Interviewer: What is the target?

Designer: A carboxypeptidase-like regulatory domain-containing protein from Flavobacteriaceae, possibly just one domain of it. The site spans strands and loops, with exposed aromatic residues and prolines.

Interviewer: The target sequence is: MTKTVFLLLLIVFPFYGWGQIQGTFVQDGYPYPMVKVYFEGISGKASSSFEGNFQLKIPQDSIPNHLIINYNGITLTVTDCPLENGETLDFGTFILPKFKQLTIEEYHALKRKNRKQCLPLYQGSNIVGYQLKNELEASKLQLYCDENKGVSNFIFDKKRNAFTTSWENFIHCN

The starting binder, a 75-residue minibinder, is: MTEDEKVKKFLEDLEEALERAESSPDKAERLAELRRALDEVREYLDENPGASPAVFRFFSALLIELEFAEAEAKQ

A model of the two together, with the target as the first chain:
């Protein structure tokens, strides 16, 4: 089999399968549920389970580009995802960035418009604090991935109103 | 069934109900299922103050989903 024949066979192979991506979301050592995952411009969304797991399948012949991860009003964008038909990508465990958190006292000191940008934090039926929906703990997001000994940097893209990184940076932490 | 298995089944049943509601074109059905799920998780948390952080996060996610669904229904 020549290299040319091998490339032709690879093209035919993916033609019969849906591409899919899977992984697990955690924060503070616990699973993170209801994280929405989808490719920009492609139908179909996945939601993480109470165990933090998700599986996203996309239609055949879709051309994925930007992977969107949306949780609690924050949008993370991963560019240049190399998913192809019939391929399964598993990014393993991804530690979700924490939102900037406020005490109840700090929340009440905010102006009304800024209070609308907060999500209550519950312990049982009691509100114990708040977090900002669209502001992370740090102005420049750095992720430490113990398994890979790397740092994934999400850069805030004002035009998209989203934190953005490349697939290569993203998986380096998994 | 152990307590951990009961909690897992409870959350799995809620997830299945929400997935069914999300697939429905009926926005009123989706709102009703979100409200029911929120009430059930709230009741669970009231009875189980030592619940796993995953349950609290599930509750928080339901609050946000309901907020968006209510806003959409007003349009």
């Amino acid at each position: 089999m020549t290299k040319t024949v091998f490339l032709l066979l690879l093209i035919v192979f993916p033609f019969y399968g849906w591409g899919q991506i899977q992984g697990t979301f955690v924060q503070d050592g616990y699973p993170y549920p209801m994280v929405k995952v989808y490719f920009e411009g492609i139908s179909g969304k996945a939601s993480s389970s109470f165990e933090g797991n998700f599986q996203l399948k996309i239609p055949q012949d879709s051309i994925p580009n930007h992977l969107i991860i949306n949780y609690n009003g924050i949008t993370l964008t991963v560019t240049d995802c190399p998913l192809e038909n019939g391929e399964t990508l598993d990014f393993g465990t991804f530690i979700l960035p924490k939102f900037k958190q406020l005490t109840i006292e700090e929340y009440h000191a905010l102006k009304r418009k800024n209070r609308k940008q907060c999500l209550p934090l519950y312990q049982g039926s009691n509100i114990v604090g708040y977090q900002l929906k669209n502001e992370l703990e740090a102005s420049k997001l750095q992720l430490y991935c113990d398994e890979n000994k790397g740092v994934s940097n999400f850069i805030f893209d004002k035009k998209r109103n989203a934190f953005t990184t490349s697939w290569e940076n993203f998986i380096h932490c998994n | 069934m152990t307590e951990d298995e009961k909690v897992k089944k409870f959350l799995e049943d809620l997830e299945e109900a929400l997935e069914r509601a999300e697939s429905s074109p009926d926005k009123a059905e989706r709102l009703a299922e979100l409200r029911r799920a929120l009430d059930e998780v709230r009741e669970y948390l009231d009875e189980n103050p030592g619940a796993s952080p995953a349950v609290f996060r599930f509750f928080s996610a339901l609050l946000i989903e309901l907020e968006f669904a209510e806003a959409e229904a007003k349009q």

How do they meet?

Designer: The binder's first helix lies against target S49 and F50. Its third helix runs along the target's Y30 to M34 stretch and reaches N72 and Y122. All structures and effects here are computed, not measured in experiments.

Interviewer: Mutations are to the binder, and each trial is compared with the best design so far, the parent sequence. What about E12R with L63Q?

Designer: E12, in the first helix, has no steady contact, and L63, in the third, rests on target Y122. Predicted affinity rises, so both carry forward. R12 reaches target F50, while Q63 keeps Y122 and hydrogen-bonds to the G124 backbone, although binder F56 loses G124. Either mutation could account for the gain.

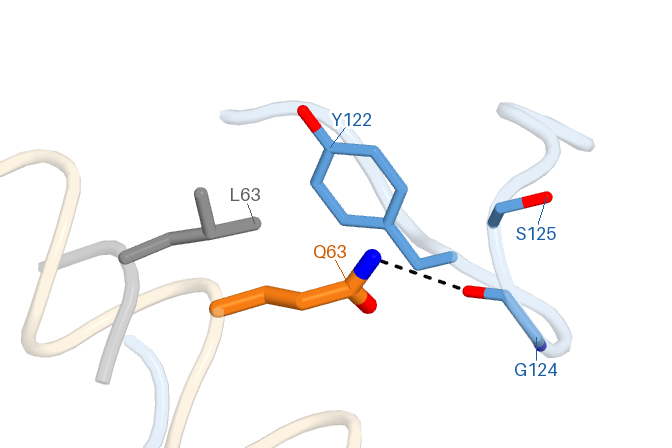
L63Q near target Y122, G124 and S125, with the old side chain gray, the new one orange and target residues blue. Only one of the repeated predictions is pictured each time, with dashes for its possible hydrogen bonds; the discussion ignores those that don't recur across predictions.

Interviewer: And R57E with I64V?

Designer: Both are in the third helix. R57 hydrogen-bonds to the backbone of target Q27 and Y30, lies against Y32 and P33, and forms a salt bridge with D28. I64 touches target N72 and L119. The predicted effect is negative, and the parent sequence stays. The pose shifts, with E57 keeping only Y32 and V64 only N72. Glutamate cannot donate those hydrogen bonds, and valine has less reach, so both may contribute.

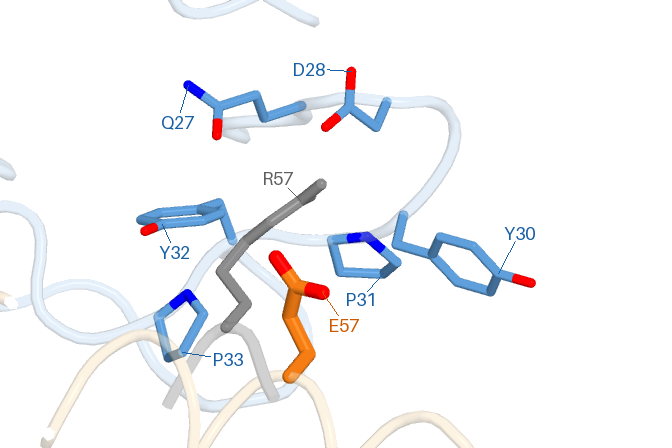
R57E beside target Q27, D28 and Y30 to P33.

Interviewer: What does A61V do?

Designer: A61, midway along the third helix, touches target M34. Predicted affinity rises, and V61 joins the parent sequence. Valine contacts Y32 and P33 as well as M34, probably filling hydrophobic space that alanine leaves empty. Farther along, binder E67 gains target L119 and F68 gains N72.

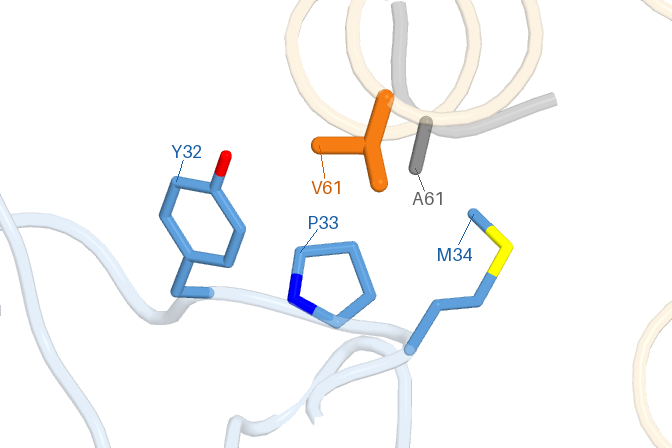
A61V beside target Y32, P33 and M34.

Interviewer: Suppose V61A comes with E67Q.

Designer: V61 has that patch, and E67 leans on target L119. Predicted affinity falls, so neither is kept. A61 touches only P33, Q67 has no steady partner, and binder R57 loses its bond to Q27. This fits the value of valine, though E67Q may share the cost.

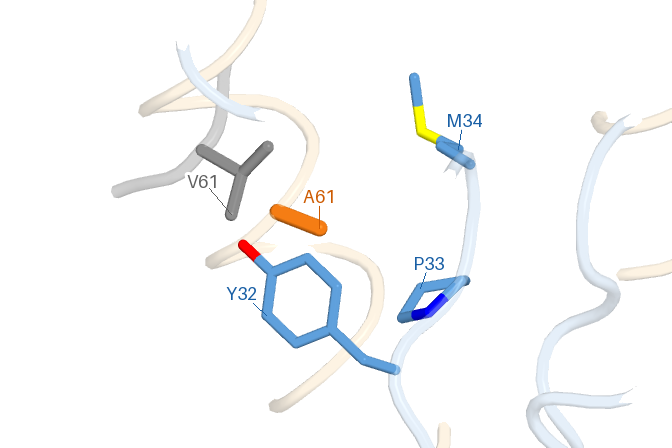
V61A with target Y32, P33 and M34.

Interviewer: How about K8Y and E15I, in the first helix?

Designer: Both old residues touch target F50, and E15 also contacts S49 and hydrogen-bonds to the F50 backbone. The predicted effect is strongly negative, and the pair is dropped. No reliable binding arrangement emerges, so new contacts cannot be read. Isoleucine cannot make glutamate's hydrogen bond, a plausible cause, but the bulky tyrosine may matter too.

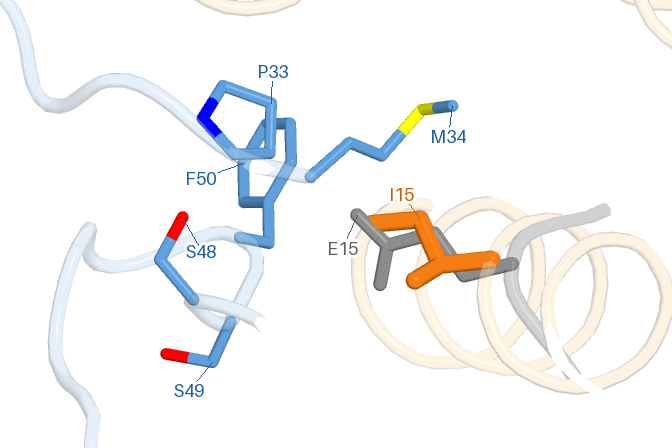
E15I near target P33, M34 and S48 to F50.

Interviewer: What happens with L11F?

Designer: L11 also sits against target F50. Predicted affinity is essentially unchanged, so leucine stays. F11 keeps that contact, and binder V7 and A54 gain F50 while K8 and R12 lose it. The larger ring seems merely to redistribute the packing.

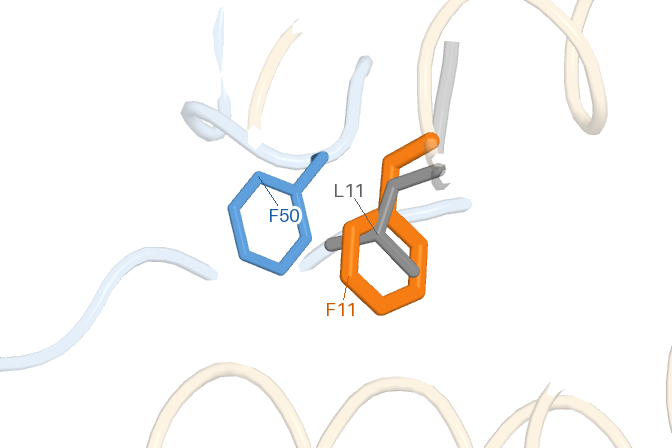
L11F beside target F50.

Interviewer: And E15I paired with R57L?

Designer: E15 bonds to the backbone of target F50, and R57 now to that of Q27 and P31. Predicted affinity falls sharply, and the parent sequence stands. Again the model cannot place the binder with confidence. Losing polar anchors on both helices is a likely explanation, though their shares cannot be separated.

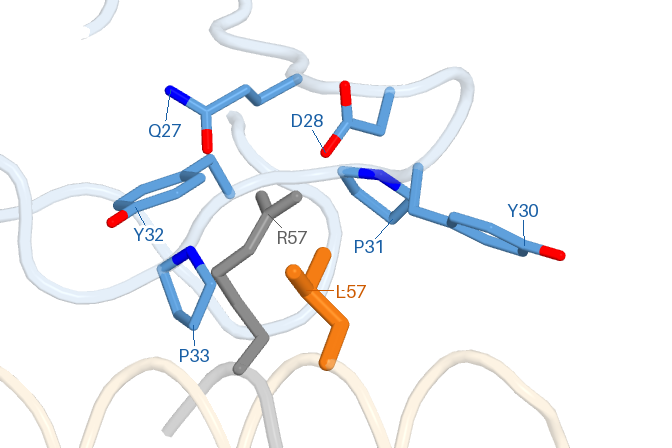
R57L with target Q27, D28 and Y30 to P33.

Interviewer: What about L18M?

Designer: L18, in the first helix, only grazes target M34. The predicted effect is neutral, and the mutation is not adopted. M18 makes no steady contact, and binder E67 loses L119. Position 18 is probably too peripheral for this swap to matter.

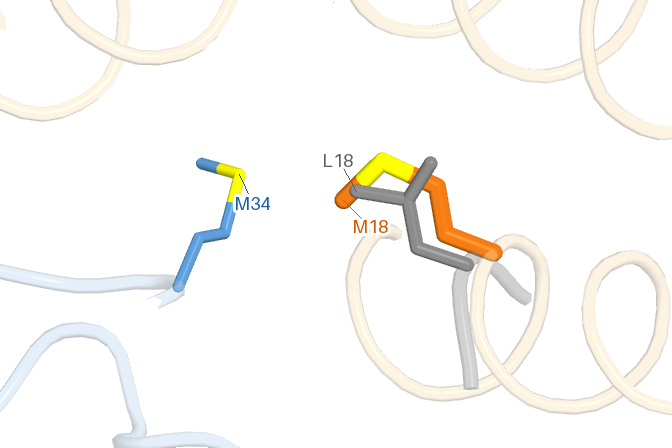
L18M near target M34.

Interviewer: Take F58M with F68R, in the third helix.

Designer: F58 contacts target P33, M34 and F50, while F68 contacts N72, G73 and K133. Predicted affinity holds about level, so the parent sequence remains. M58 keeps P33 and F50, and R68 just brushes N72 and G73. Binder E65 picks up M34, perhaps offsetting some lost packing. Neither ring appears essential.

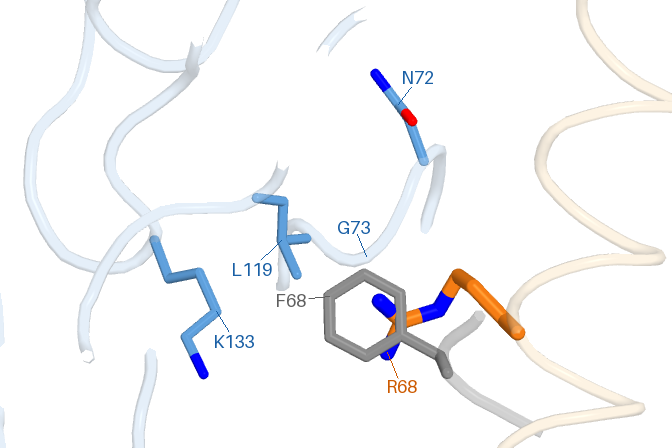
F68R near target N72, G73, L119 and K133.

Interviewer: What of Q63E with F68M?

Designer: Q63 rests on target Y122, and F68 on N72, G73 and K133. There is little change in predicted affinity, and neither carries forward. E63 still touches Y122, while M68 keeps only G73. Glutamate's similar shape may suffice here, and position 68 again looks tolerant.

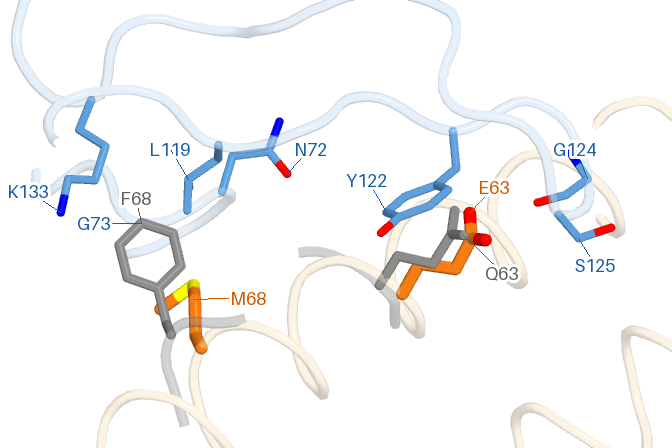
F68M and Q63E among target N72, G73, L119, Y122, G124, S125 and K133.

Interviewer: And R12K with P53R?

Designer: R12 lies on target F50, and P53, early in the third helix, on Y30. The predicted effect is negligible, leaving the parent sequence as it is. K12 hardly reaches F50, while R53 keeps Y30 and adds a hydrogen bond to it. The loss and gain may cancel, or both may be minor.

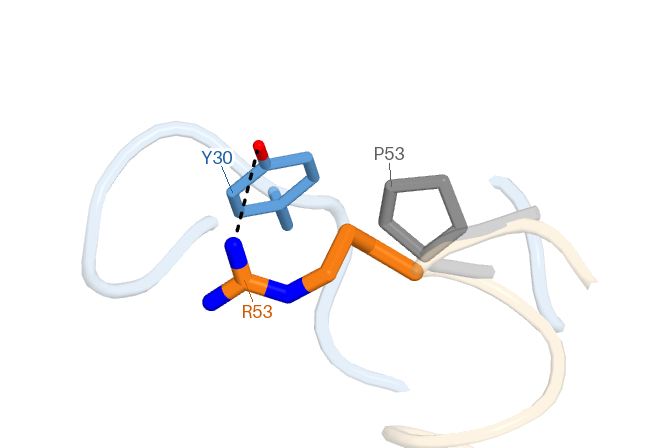
P53R beside target Y30.

Interviewer: What do E67L and F68L do together?

Designer: E67 touches target L119, and F68 touches N72, G73 and K133. Predicted affinity rises, and both enter the parent sequence. L67 settles on P120, while L68 only skims N72, G73 and L119. Elsewhere, binder I64 gains P120, F59 gains G124, and Q63 recovers its G124 backbone bond. Leucine plausibly suits the nonpolar proline better than glutamate, and a smaller residue at 68 may let the helix sit closer, but neither mutation is tested alone.

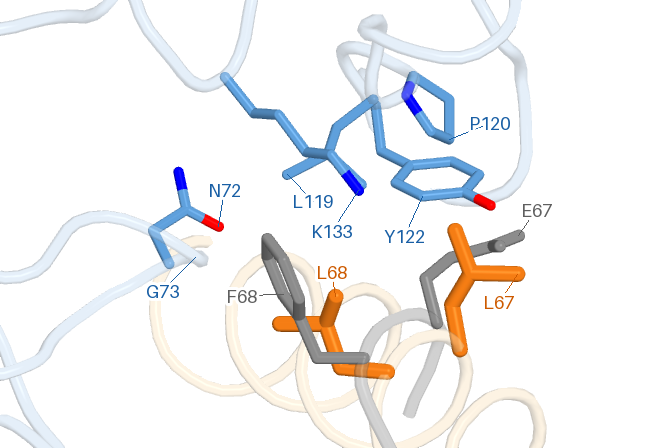
F68L and E67L among target N72, G73, L119, P120, Y122 and K133.

Interviewer: Consider R57F with I64F.

Designer: R57 now bonds to the backbone of target Q27, Y30 and P31, and I64 nestles among N72, L119, P120 and Y122. Predicted affinity falls steeply, so both are discarded. F57 lies against Y30 and Y32 without those bonds, and F64 retains only N72. The rings apparently cannot replace arginine's hydrogen bonding or isoleucine's fit, though either could dominate the loss.

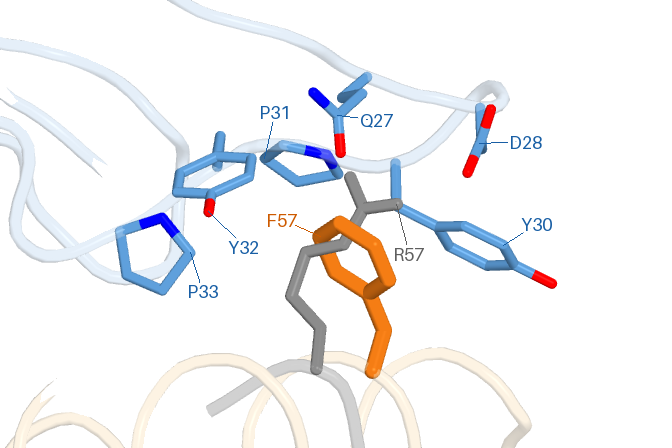
R57F beside target Q27, D28 and Y30 to P33.

Interviewer: How do F58W and S60N fare?

Designer: F58 contacts target P33, M34 and F50, and nearby S60 lightly touches Y122. The predicted effect is negative, and the parent sequence is retained. W58 loses M34, and N60 merely grazes Y122 and G124. Methionine at 58 also loses M34, in a neutral trial, so the contacts do not explain this result. Crowding is one possibility.

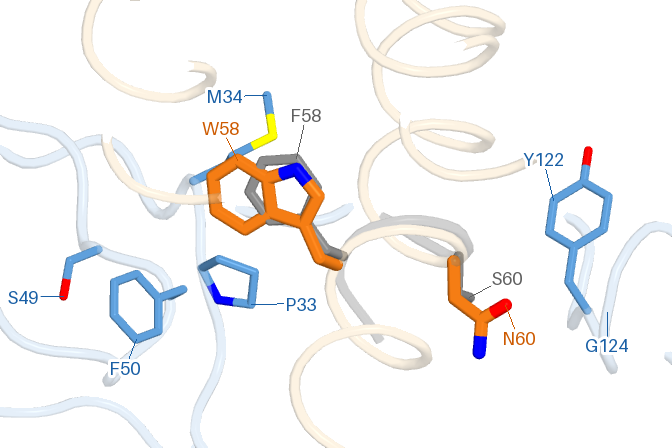
F58W and S60N with target P33, M34, S49, F50, Y122 and G124.

Interviewer: What about R57H with L67A?

Designer: R57 holds the backbone of target Q27, Y30 and P31, and L67 covers P120. Predicted affinity falls, so neither is taken up. H57 touches Y30 and Y32 but bonds only to P31. A67 has no steady contact, and binder I64 loses L119 and P120. Both replacements are probably too short to do the same work.

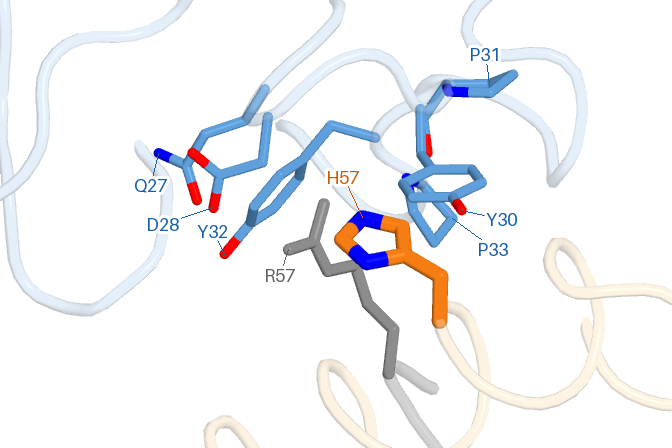
R57H near target Q27, D28 and Y30 to P33.

Interviewer: And I64L with L68F?

Designer: I64 sits among target N72, L119, P120 and Y122, while L68 makes only glancing contact. The predicted effect is negative, and the parent sequence is kept. F68 rests on N72 and G73, but L64 keeps only N72. Binder L67 loses P120, and Q63 loses its backbone bond. Isoleucine's branching may fit better than leucine's, or the restored ring may displace the helix.

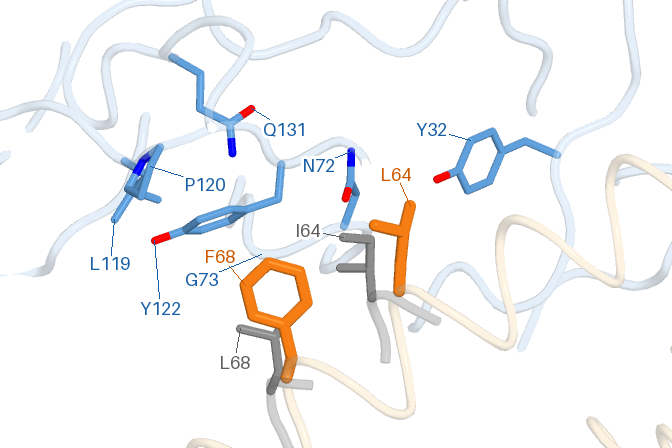
I64L and L68F among target Y32, N72, G73, L119, P120, Y122 and Q131.

Interviewer: Which design comes out best overall?

Designer: The one carrying E12R, A61V, L63Q, E67L and F68L. Its predicted affinity is far above the start's, and its modelled interface is confident, although binder R30 lies near the like-charged target K36.

Its sequence is: MTEDEKVKKFLRDLEEALERAESSPDKAERLAELRRALDEVREYLDENPGASPAVFRFFSVLQIELLLAEAEAKQ

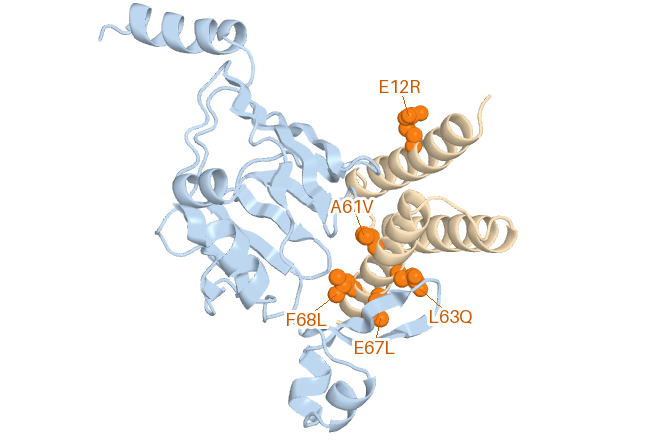
The final complex, with the target pale blue, the binder pale orange and side chains that differ from the start as orange spheres.

Interviewer: So what does this target want from a binder?

Designer: The predictions favor polar anchors around a snug hydrophobic middle. Keep binder E15 for the backbone of target F50, and R57 for the backbone of the Q27 to P31 stretch. Valine at 61, against target Y32, P33 and M34, is the one gain isolated by a single mutation. Binder L11 and F58 cover F50, while I64 and L67 meet P120, alongside leucine at 68. Q63 suits Y122 and the G124 backbone, though glutamate seems tolerated.

Positions 11, 12, 18 and 53 accept the swaps tried. The predictions argue against replacing E15 with isoleucine, substituting R57 or I64, shrinking 61 or 67 to alanine, and combining W58 with N60. Most of those warnings come from paired mutations, so each position's share remains uncertain.